A lone tryptophan sat in a loop at the binding site of the target, a putative pre-16S rRNA nuclease from Levilactobacillus brevis. An antibody Fv was modelled against this loop and the neighboring helices and strand, then altered by one or a few swaps at a time. All structures and binding effects were predicted by computation, and none was measured.

Target sequence: MKLMGLDVGSRTVGVAVSDALGWTAQGVEIIRINEDEEQFGLDRVGELIASHDVQGFVVGLPKNMNNSLGPRAEASKRYGDMLTARFNLPVDFEDERLTTVEAERMLVEQADTSRRKRKQVIDKLAAGLILQNYLDRHGKLTREK

Starting Fv, numbered sequentially along each chain: VH: EVQLQQSGPELVQPGASVKISCKTSGYFVLNNIVHWVKQSHGKSLEWIGGIFIKRGRTSYKQSFKDKATLTVDKSSSTAYMELNSLTSEDSAVYYCATGNFAYWGQGTLVTVSA VL: DILLTQSPAILSVSPGERVSFSCRASQSVGAELHWFQQRINGSPRLLIEYASTLKSGIPSRFSGSGSGTDFTLTINSVESEDIADYYCQQDHSVPYTFGSGTKLEIK

Predicted complex (target, then binder):
């Protein structure tokens, strides 16, 4: 079952897809959007669904550290509603607290990444980490049962 | 700089086993798969299987399920493939690859003597 | 298993010519079709991922197109360093499979 991970921001949507084994996630694209102008990039998401044979979504949910929902989390839930309405595929959410920090750490460890390129790569890595965390939790649940 | 360094060539007897190593430098990510690929002389590439570094979980092409055993040692950043019960049909170059096939080892020649 | 059929088996061209490599899948792989170059005594080298995305460091004379079952790798002006075997590969479904390969020769 191929899943698409999404890191929804106001100006970009980071996209990741799972591998055919369902073990790992890879960032594939940053879609440029404009939330204030209601440009959500859904046409491009549709193209990526077809090209990767995607059968479900995992949308990052940037909860506050006290586990409450802030404005960005509410925006991500609305994006999930748009995905359901447009594509009629399942949408799950994954807590994305600290995924941006982890992506930044990975780039520092690679040493050769320029600061300007780092922003674009971080957004792709964040989507990948969202989906990877989701895959890890479902794999752990399966093994424990 | 990412490099996958494989162990050297092997000349072995039929019925024996061989264990090929694949040590990574500059790129070892737990959320990655090490794939193994066979190439017989003058022939195409054949996927043997893969191992998920973080969990040690493996998947094999059905024809290799009883032939190959994949393992990984996270502390040394090294993946291994063991081939058992060798025959002349197992003579080939064997590659490891990771990063969704973006990085490949140099290949290990295995020759099974007659 | 998804069979990838490459044609022709051998391409012989002059330097500077445009050349195309065909890969046909026995069932749809979406855009999860990738292209590799393998020079003699060398390891495979990833050229194109996801049918059309050129990998960093690969010369711009290489391009890829297609989706579903029919895919093409193109070199718009062949250079002598392009002498190699070329393979398509799918990671759409397990087991992953490689095409039969096309050998590029320079006259």
């Amino acid at each position: 079952m191929k899943l698409m991970g999404l890191d929804v921001g106001s100006r970009t949507v980071g996209v990741a897809v799972s591998d055919a084994l369902g073990w790992t996630a890879q960032g594939v694209e940053i879609i440029r959007i404009n939330e204030d102008e209601e440009q959500f990039g859904l046409d491009r998401v549709g193209e990526l669904i077809a090209s990767h044979d995607v059968q479900g979504f995992v949308v990052g949910l940037p909860k506050n550290m006290n586990n409450s929902l802030g404005p960005r989390a509410e925006a991500s839930k609305r994006y999930g509603d748009m995905l359901t309405a447009r594509f009629n595929l399942p949408v799950d959410f994954e807590d994305e607290r600290l995924t941006t920090v982890e992506a930044e750490r990975m780039l520092v460890e690679q040493a050769d990444t320029s600061r300007r390129k780092r922003k674009q790569v971080i957004d792709k890595l964040a989507a990948g980490l969202i989906l990877q965390n989701y895959l890890d939790r479902h794999g752990k649940l399966t093994r424990e049962k | 700089e990412v490099q996958l360094q494989q162990s050297g060539p092997e000349l072995v007897q039929p019925g024996a086993s061989v264990k090929i190593s694949c040590k990574t430098s500059g790129y070892f990510v737990l959320n990655n798969i090490v794939h193994w690929v066979k190439q017989s002389h003058g022939k195409s590439l054949e996927w043997i299987g893969g191992i998920f570094i973080k969990r040690g979980r493996t998947s094999y092409k059905q024809s290799f399920k009883d032939k190959a055993t994949l393992t990984v040692d996270k502390s040394s950043s090294t993946a291994y493939m063991e081939l058992n019960s060798l025959t002349s049909e197992d003579s080939a170059v064997y590659y490891c690859a990771t990063g969704n096939f973006a990085y490949w080892g140099q290949g290990t020649l295995v020759t099974v003597s007659a | 298993d998804i069979l990838l059929t490459q044609s022709p088996a051998i391409l012989s061209v002059s330097p500077g010519e445009r050349v195309s490599f065909s890969c046909r899948a026995s069932q749809s792989v979406g855009a999860e079709l990738h292209w590799f170059q393998q020079r003699i005594n060398g390891s495979p080298r990833l050229l194109i991922e996801y049918a059309s995305t050129l990998k960093s460091g690969i010369p711009s004379r290489f391009s890829g197109s297609g989706s579903g079952t029919d895919f093409t790798l193109t070199i718009n002006s062949v250079e002598s360093e392009d002498i190699a075997d070329y393979y398509c590969q799918q990671d759409h479904s397990v087991p992953y499979t490689f095409g039969s390969g096309t050998k590029l020769e320079i006259k």

At the outset, VH Ile33, Phe52, Arg57 and Ser59 surrounded that tryptophan, target Trp23. VH Lys54 formed a salt bridge with target Asp136, and VL Glu32 formed another with target Lys2. Each mutant was built from and compared with the reference, the best design up to that point.

The mutant combining VH Phe52Tyr/Arg57Asp with VL Tyr50Phe was predicted to bind more tightly and became the reference. VH Tyr52 still lay against target Trp23 and Thr24, and its hydroxyl added hydrogen bonds to Gln132 and Asp136. VH Asp57 stayed on Trp23 while removing a positive charge near target Arg143. VL Phe50 kept the contact with target His52 and also reached Gln26 and Val28. Each change was chemically plausible, but this comparison could not apportion the credit.

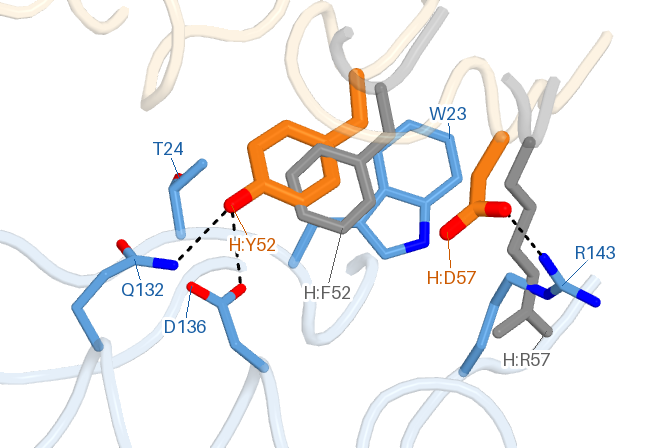
VH Phe52Tyr/Arg57Asp, with old side chains in gray, new ones in orange, and target Trp23, Thr24, Gln132, Asp136 and Arg143 in blue. Here and below, any dashes link polar atoms that lie close in one sampled model; the description keeps to bonds found in a majority of the models.

VH Ile33Ala made little predicted difference, and the reference stood. Isoleucine had touched target Trp23 and Thr24, whereas alanine reached only Trp23. The Fv shifted: VH Asn31 and Tyr52 lost their contacts with target Gln132, while VH Tyr27, His35 and Ser59 found target Met106, Trp23 and Leu21, respectively. The gains may have offset the losses.

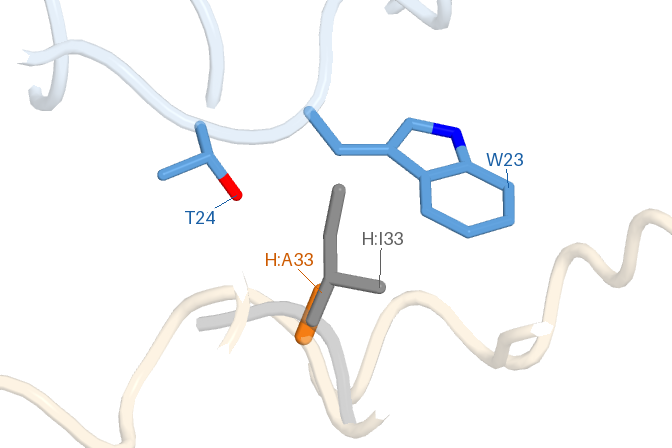
VH Ile33Ala beside target Trp23 and Thr24, with the old binder laid onto the new pose.

VH Asn31Val/Tyr52Phe with VL His92Lys was strongly disfavored by the calculation. In the reference, VH Asn31 rested on target Gln132, VH Tyr52 hydrogen-bonded to Gln132 and Asp136, and VL His92 lay against target Asp53. The mutant could not be placed reliably, so its contacts were unknown and no single swap could be blamed.

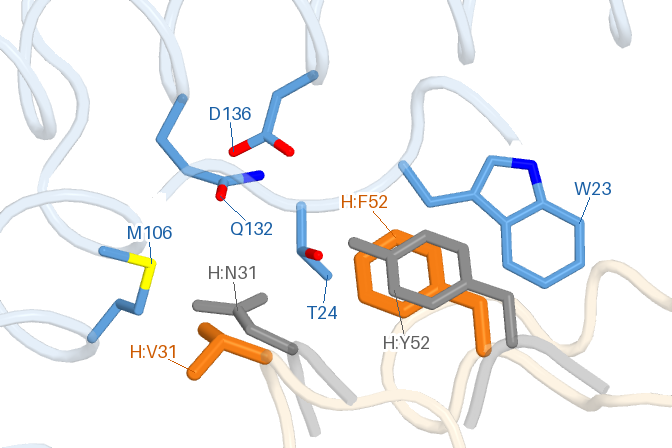
VH Asn31Val/Tyr52Phe with target Trp23, Thr24, Met106, Gln132 and Asp136.

Pairing VH Tyr52Gly with VL Phe50Asn gave a mutant expected to be a much weaker binder. It lacked both the VH ring that had covered target Trp23 and Thr24 and the VL ring that had met target Gln26, Val28 and His52. No trustworthy arrangement of the complex emerged. Stripping aromatic surface from both chains at once was a likely cause.

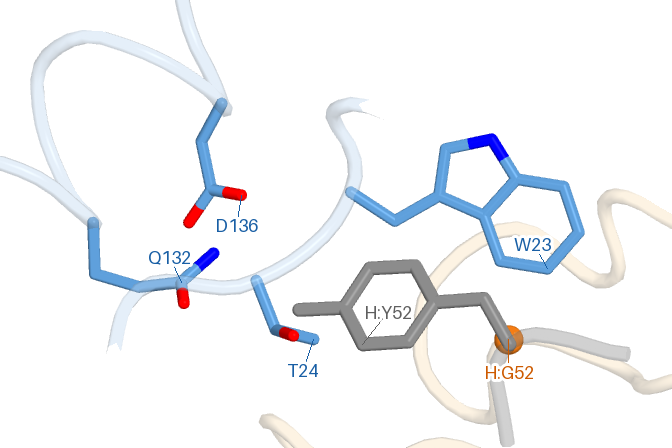
VH Tyr52Gly near target Trp23, Thr24, Gln132 and Asp136.

For VH Asn100Leu with VL Ala31Leu/Glu32Thr, the predicted effect was large and negative. VH Leu100 still touched target Gln26, but its hydrocarbon side chain could not supply asparagine's hydrogen bond. The short, neutral VL Thr32 gave up the salt bridge to target Lys2 and most of the contact with His52. VL Leu31 retained the backbone hydrogen bond to target Ser51, which made the lost polar interactions the more obvious suspects.

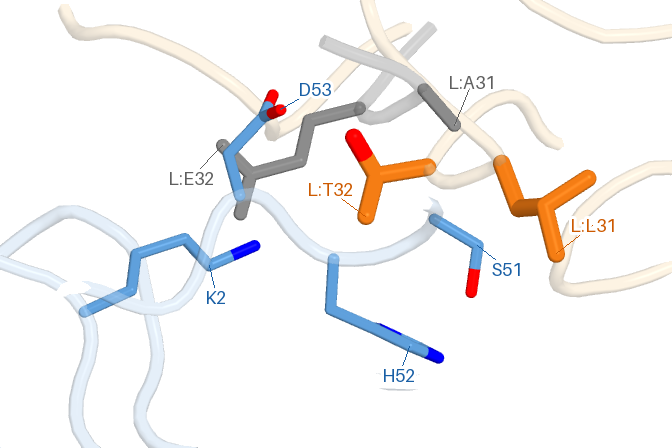
VL Ala31Leu/Glu32Thr with target Lys2, Ser51, His52 and Asp53.

VH Asn100Lys with VL Asp91Arg left predicted binding about the same and was not retained. VH Lys100 traded the hydrogen bond to target Gln26 for simple packing, and gained a salt bridge to Asp19 and a hydrogen bond to Thr24. VL residue 91 only grazed target Ala20 in either form. Meanwhile, VL Glu32 and His92 lost their packing against target His52 and Asp53, possibly cancelling any benefit.

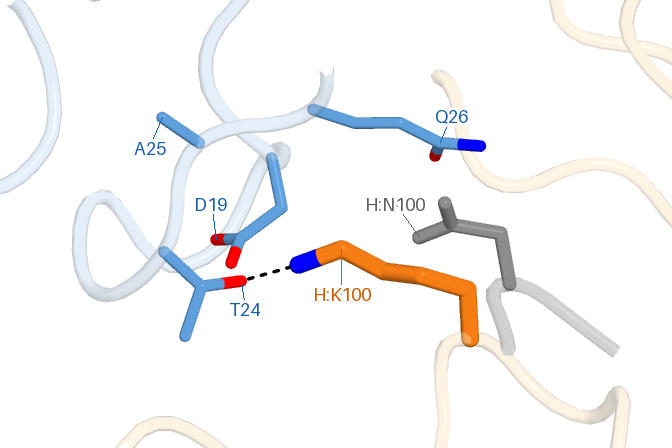
VH Asn100Lys alongside target Asp19, Thr24, Ala25 and Gln26.

VH Arg55Ser/Asn100Ser with VL Val94Ile was predicted to bind more weakly. The serines preserved neither the salt bridge from VH Arg55 to target Asp136 nor the hydrogen bond from VH Asn100 to target Gln26. VL Ile94 kept target Leu21 but lost Ala20. Serine was probably too short to reach these polar partners, although all three swaps cost contacts.

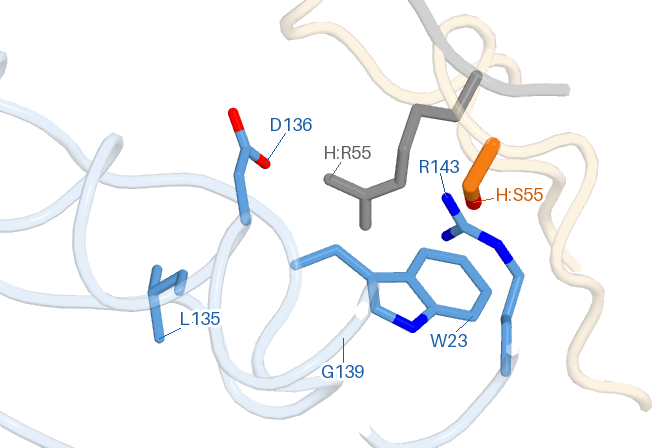
VH Arg55Ser with target Trp23, Leu135, Asp136, Gly139 and Arg143.

The calculation favored VH Tyr27Phe with VL Asp91Pro, and both swaps entered the reference. VH Tyr27 had met target Gln110, whereas phenylalanine also lay against Met106 and Glu109. VL Pro91, like the aspartate, scarcely reached target Ala20, but it removed a charge and may have constrained its loop. Elsewhere, VH Asn100 gained packing on target Gln26 and VH Lys54 lost packing on target Asp136. This pair alone did not reveal which swap mattered.

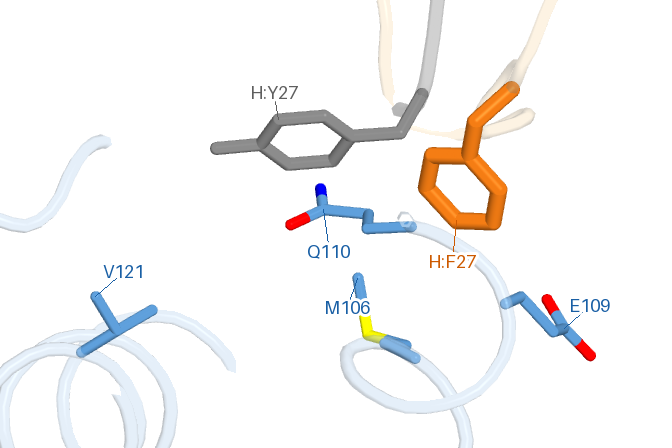
VH Tyr27Phe near target Met106, Glu109, Gln110 and Val121.

The reversion VL Phe50Tyr had a negative predicted effect. Tyrosine kept the contact with target His52 and formed a hydrogen bond to Gln26, but lost phenylalanine's packing against Gln26 and Val28. A hydroxyl must shed water to enter an interface, and here the new bond apparently did not repay that cost and the lost packing. This single swap supported a contribution from VL Phe50 in the first mutant.

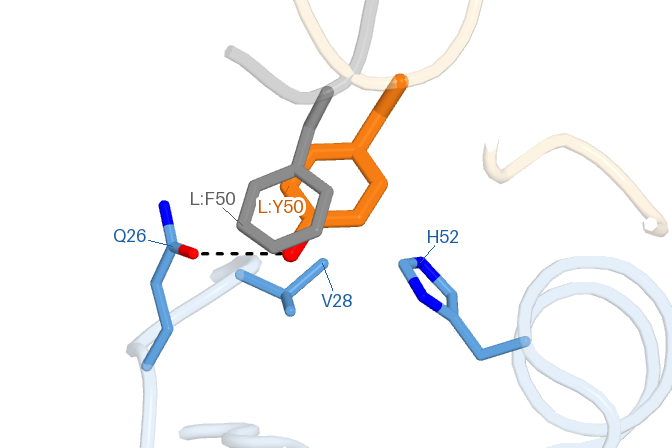
VL Phe50Tyr with target Gln26, Val28 and His52.

With VL Gly30Ala, the Fv was expected to be a stronger binder, and it became the reference. Glycine had brushed target Ala50 and Ser51, and alanine extended this faint contact to His52 and Asp53. Nearby, VL Glu32 gained a hydrogen bond to His52, while VH Arg55 no longer sat close to target Arg143. Because the methyl group made so little direct contact, it may have acted by steadying the loop.

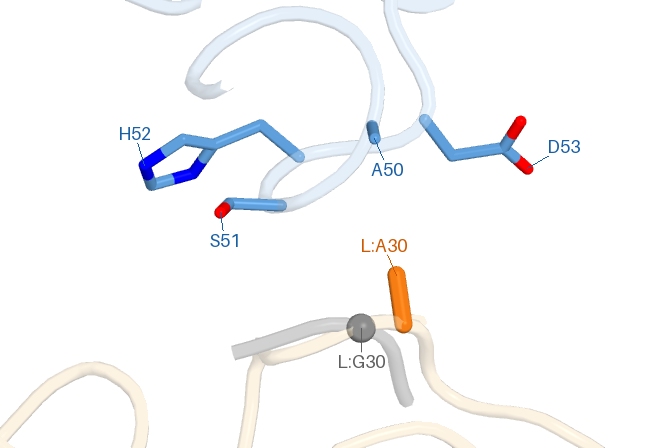
VL Gly30Ala beside target Ala50, Ser51, His52 and Asp53.

VH Tyr52Leu/Asp57Glu with VL Ala30Tyr was disfavored by the calculation. VH Glu57 gained a salt bridge to target Arg143, and VL Tyr30 settled against target Ser51 and Asp53. VH Leu52, however, held only target Trp23, giving up Thr24, Gln132 and Asp136. Loss of the flat ring may have outweighed the additions, though the other swaps could also have been unfavorable.

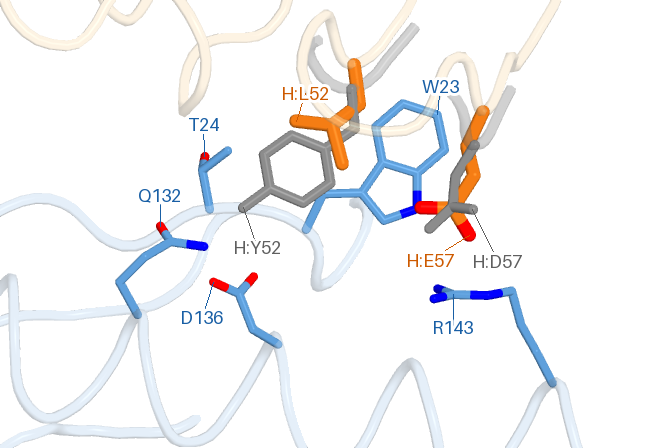
VH Tyr52Leu/Asp57Glu with target Trp23, Thr24, Gln132, Asp136 and Arg143.

VH Phe27Thr was essentially neutral in the calculation, so phenylalanine stayed. In the current reference its ring only skimmed target Glu109 and Gln110, and threonine made no persistent contact at all. An aromatic side chain therefore seemed dispensable here.

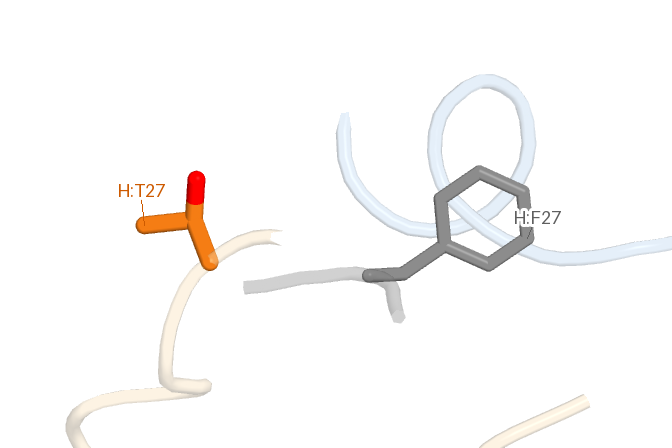
VH Phe27Thr, with the old binder laid onto the new pose and no target residue close enough to draw.

Predicted binding hardly changed with VH Phe27Ile/Arg55Lys and VL Ser93Gly, and the reference was kept. VH Ile27 and VL Gly93 remained at the fringes of target Gln110 and Ala20, respectively. VH Arg55 had formed a salt bridge with target Asp136 and touched Lys140; lysine instead lay against Asp136 and hydrogen-bonded to its backbone. VL Glu32 lost its hydrogen bond to target His52. One long, basic side chain appeared able to stand in for another.

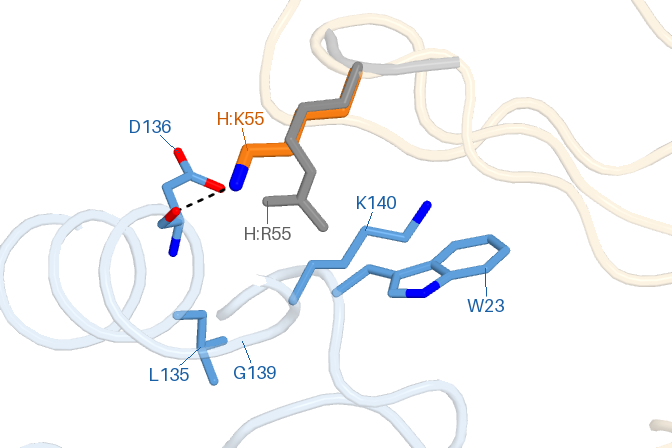
VH Arg55Lys near target Trp23, Leu135, Asp136, Gly139 and Lys140.

The calculation showed no clear preference for VH Ile51Met, which was set aside. Both side chains made only glancing contact with target Trp23, consistent with a position that contributed little directly to the interface.

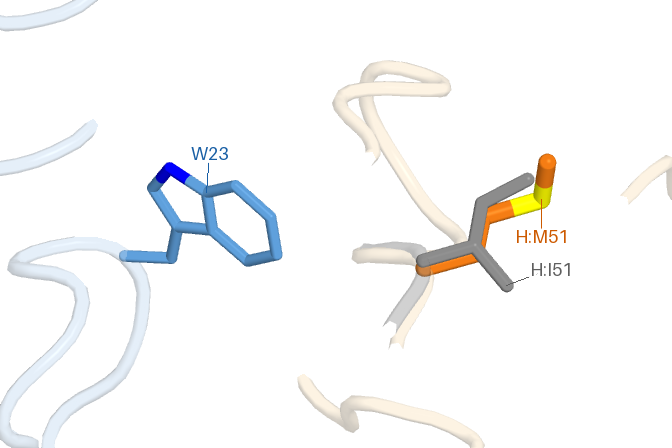
VH Ile51Met beside target Trp23.

The reversion VH Phe27Tyr was predicted to bind about as well as the reference and was not adopted. Tyrosine rested on target Met106 and Glu109, where phenylalanine had only skimmed Glu109 and Gln110. This indifference pointed to VL Asp91Pro as the likelier source of the earlier paired gain, although proline's slight contact with the target did not explain it.

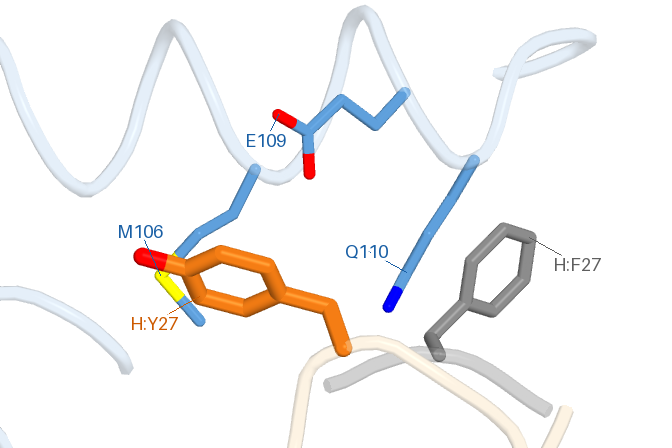
VH Phe27Tyr with target Met106, Glu109 and Gln110.

VH Asp57Asn had no appreciable predicted effect, and aspartate remained. Both residues lay against target Trp23, so a negative charge seemed unnecessary. If the original VH Arg57Asp swap had helped, it more likely did so by removing arginine from the vicinity of target Arg143.

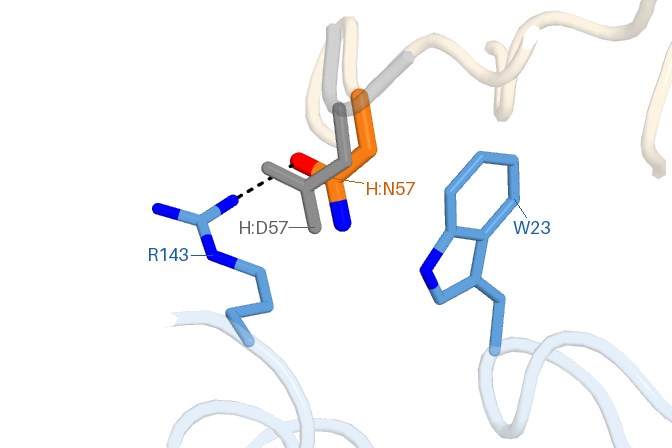
VH Asp57Asn near target Trp23 and Arg143.

The reversion VH Tyr52Phe came out roughly level in the calculation, leaving the reference unchanged. Phenylalanine preserved the packing on target Trp23 and Thr24 but lost the hydrogen bonds to Gln132 and Asp136, while VH Lys54 gained packing on Asp136. The ring thus appeared to matter more than its hydroxyl. By inference, the large penalty in the earlier mutant containing this swap arose from VH Asn31Val, VL His92Lys or the combination.

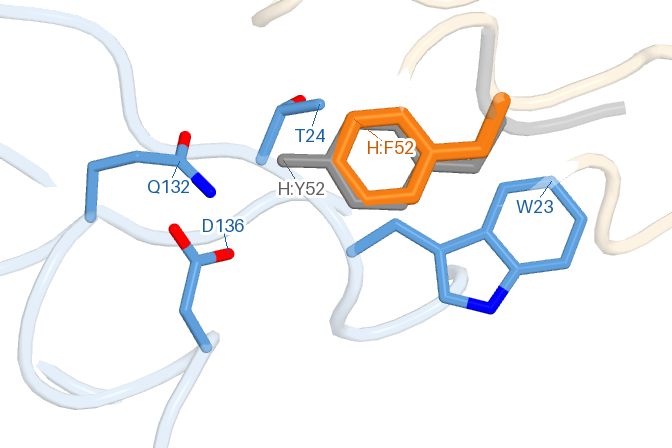
VH Tyr52Phe with target Trp23, Thr24, Gln132 and Asp136.

The best design overall carried VH Tyr27Phe/Phe52Tyr/Arg57Asp and VL Gly30Ala/Tyr50Phe/Asp91Pro. It was predicted to bind far more tightly than the starting Fv, and its interface was modelled with confidence.

Final Fv: VH: EVQLQQSGPELVQPGASVKISCKTSGFFVLNNIVHWVKQSHGKSLEWIGGIYIKRGDTSYKQSFKDKATLTVDKSSSTAYMELNSLTSEDSAVYYCATGNFAYWGQGTLVTVSA VL: DILLTQSPAILSVSPGERVSFSCRASQSVAAELHWFQQRINGSPRLLIEFASTLKSGIPSRFSGSGSGTDFTLTINSVESEDIADYYCQQPHSVPYTFGSGTKLEIK

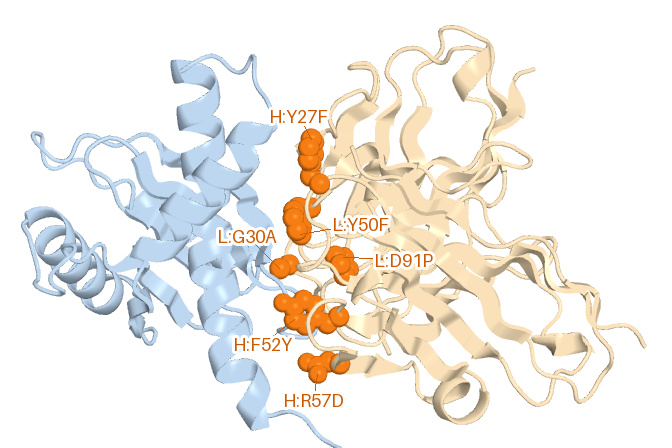
The whole final complex, with the target in pale blue, the Fv in pale orange, and side chains that differ from the start as orange spheres.

Against this target, the predictions favored an aromatic ring, tyrosine or phenylalanine, at VH 52 to cover target Trp23 and Thr24. VH Ile33, Ser59 and either aspartate or asparagine at VH 57 completed the tryptophan's surroundings. The preferred designs faced target Asp136 with long, basic side chains at VH 54 and 55, Gln132 with VH Asn31, and Gln26 with a hydrogen-bonding partner, VH Asn100.

The clearest single-swap preferences lay in VL: phenylalanine over tyrosine at 50, against target Gln26 and His52, and alanine over glycine at 30. Proline at VL 91 had indirect support. The favored interface also kept the acidic VL Glu32 opposite target Lys2, the backbone of VL Ala31 bonded to target Ser51, VL His92 on target Asp53, and VL Val94 and Tyr96 on the nonpolar patch of target Ala20 and Leu21.

The calculation disfavored combinations that removed the ring at VH 52, shortened VH 55 and 100 to serine, gave up the polar bonds of VL 32 and VH 100 together, or included valine at VH 31 with lysine at VL 92. Varying VH 27 or 51 offered little, and an added hydrogen bond or salt bridge was no guarantee of tighter predicted binding when packing was lost elsewhere.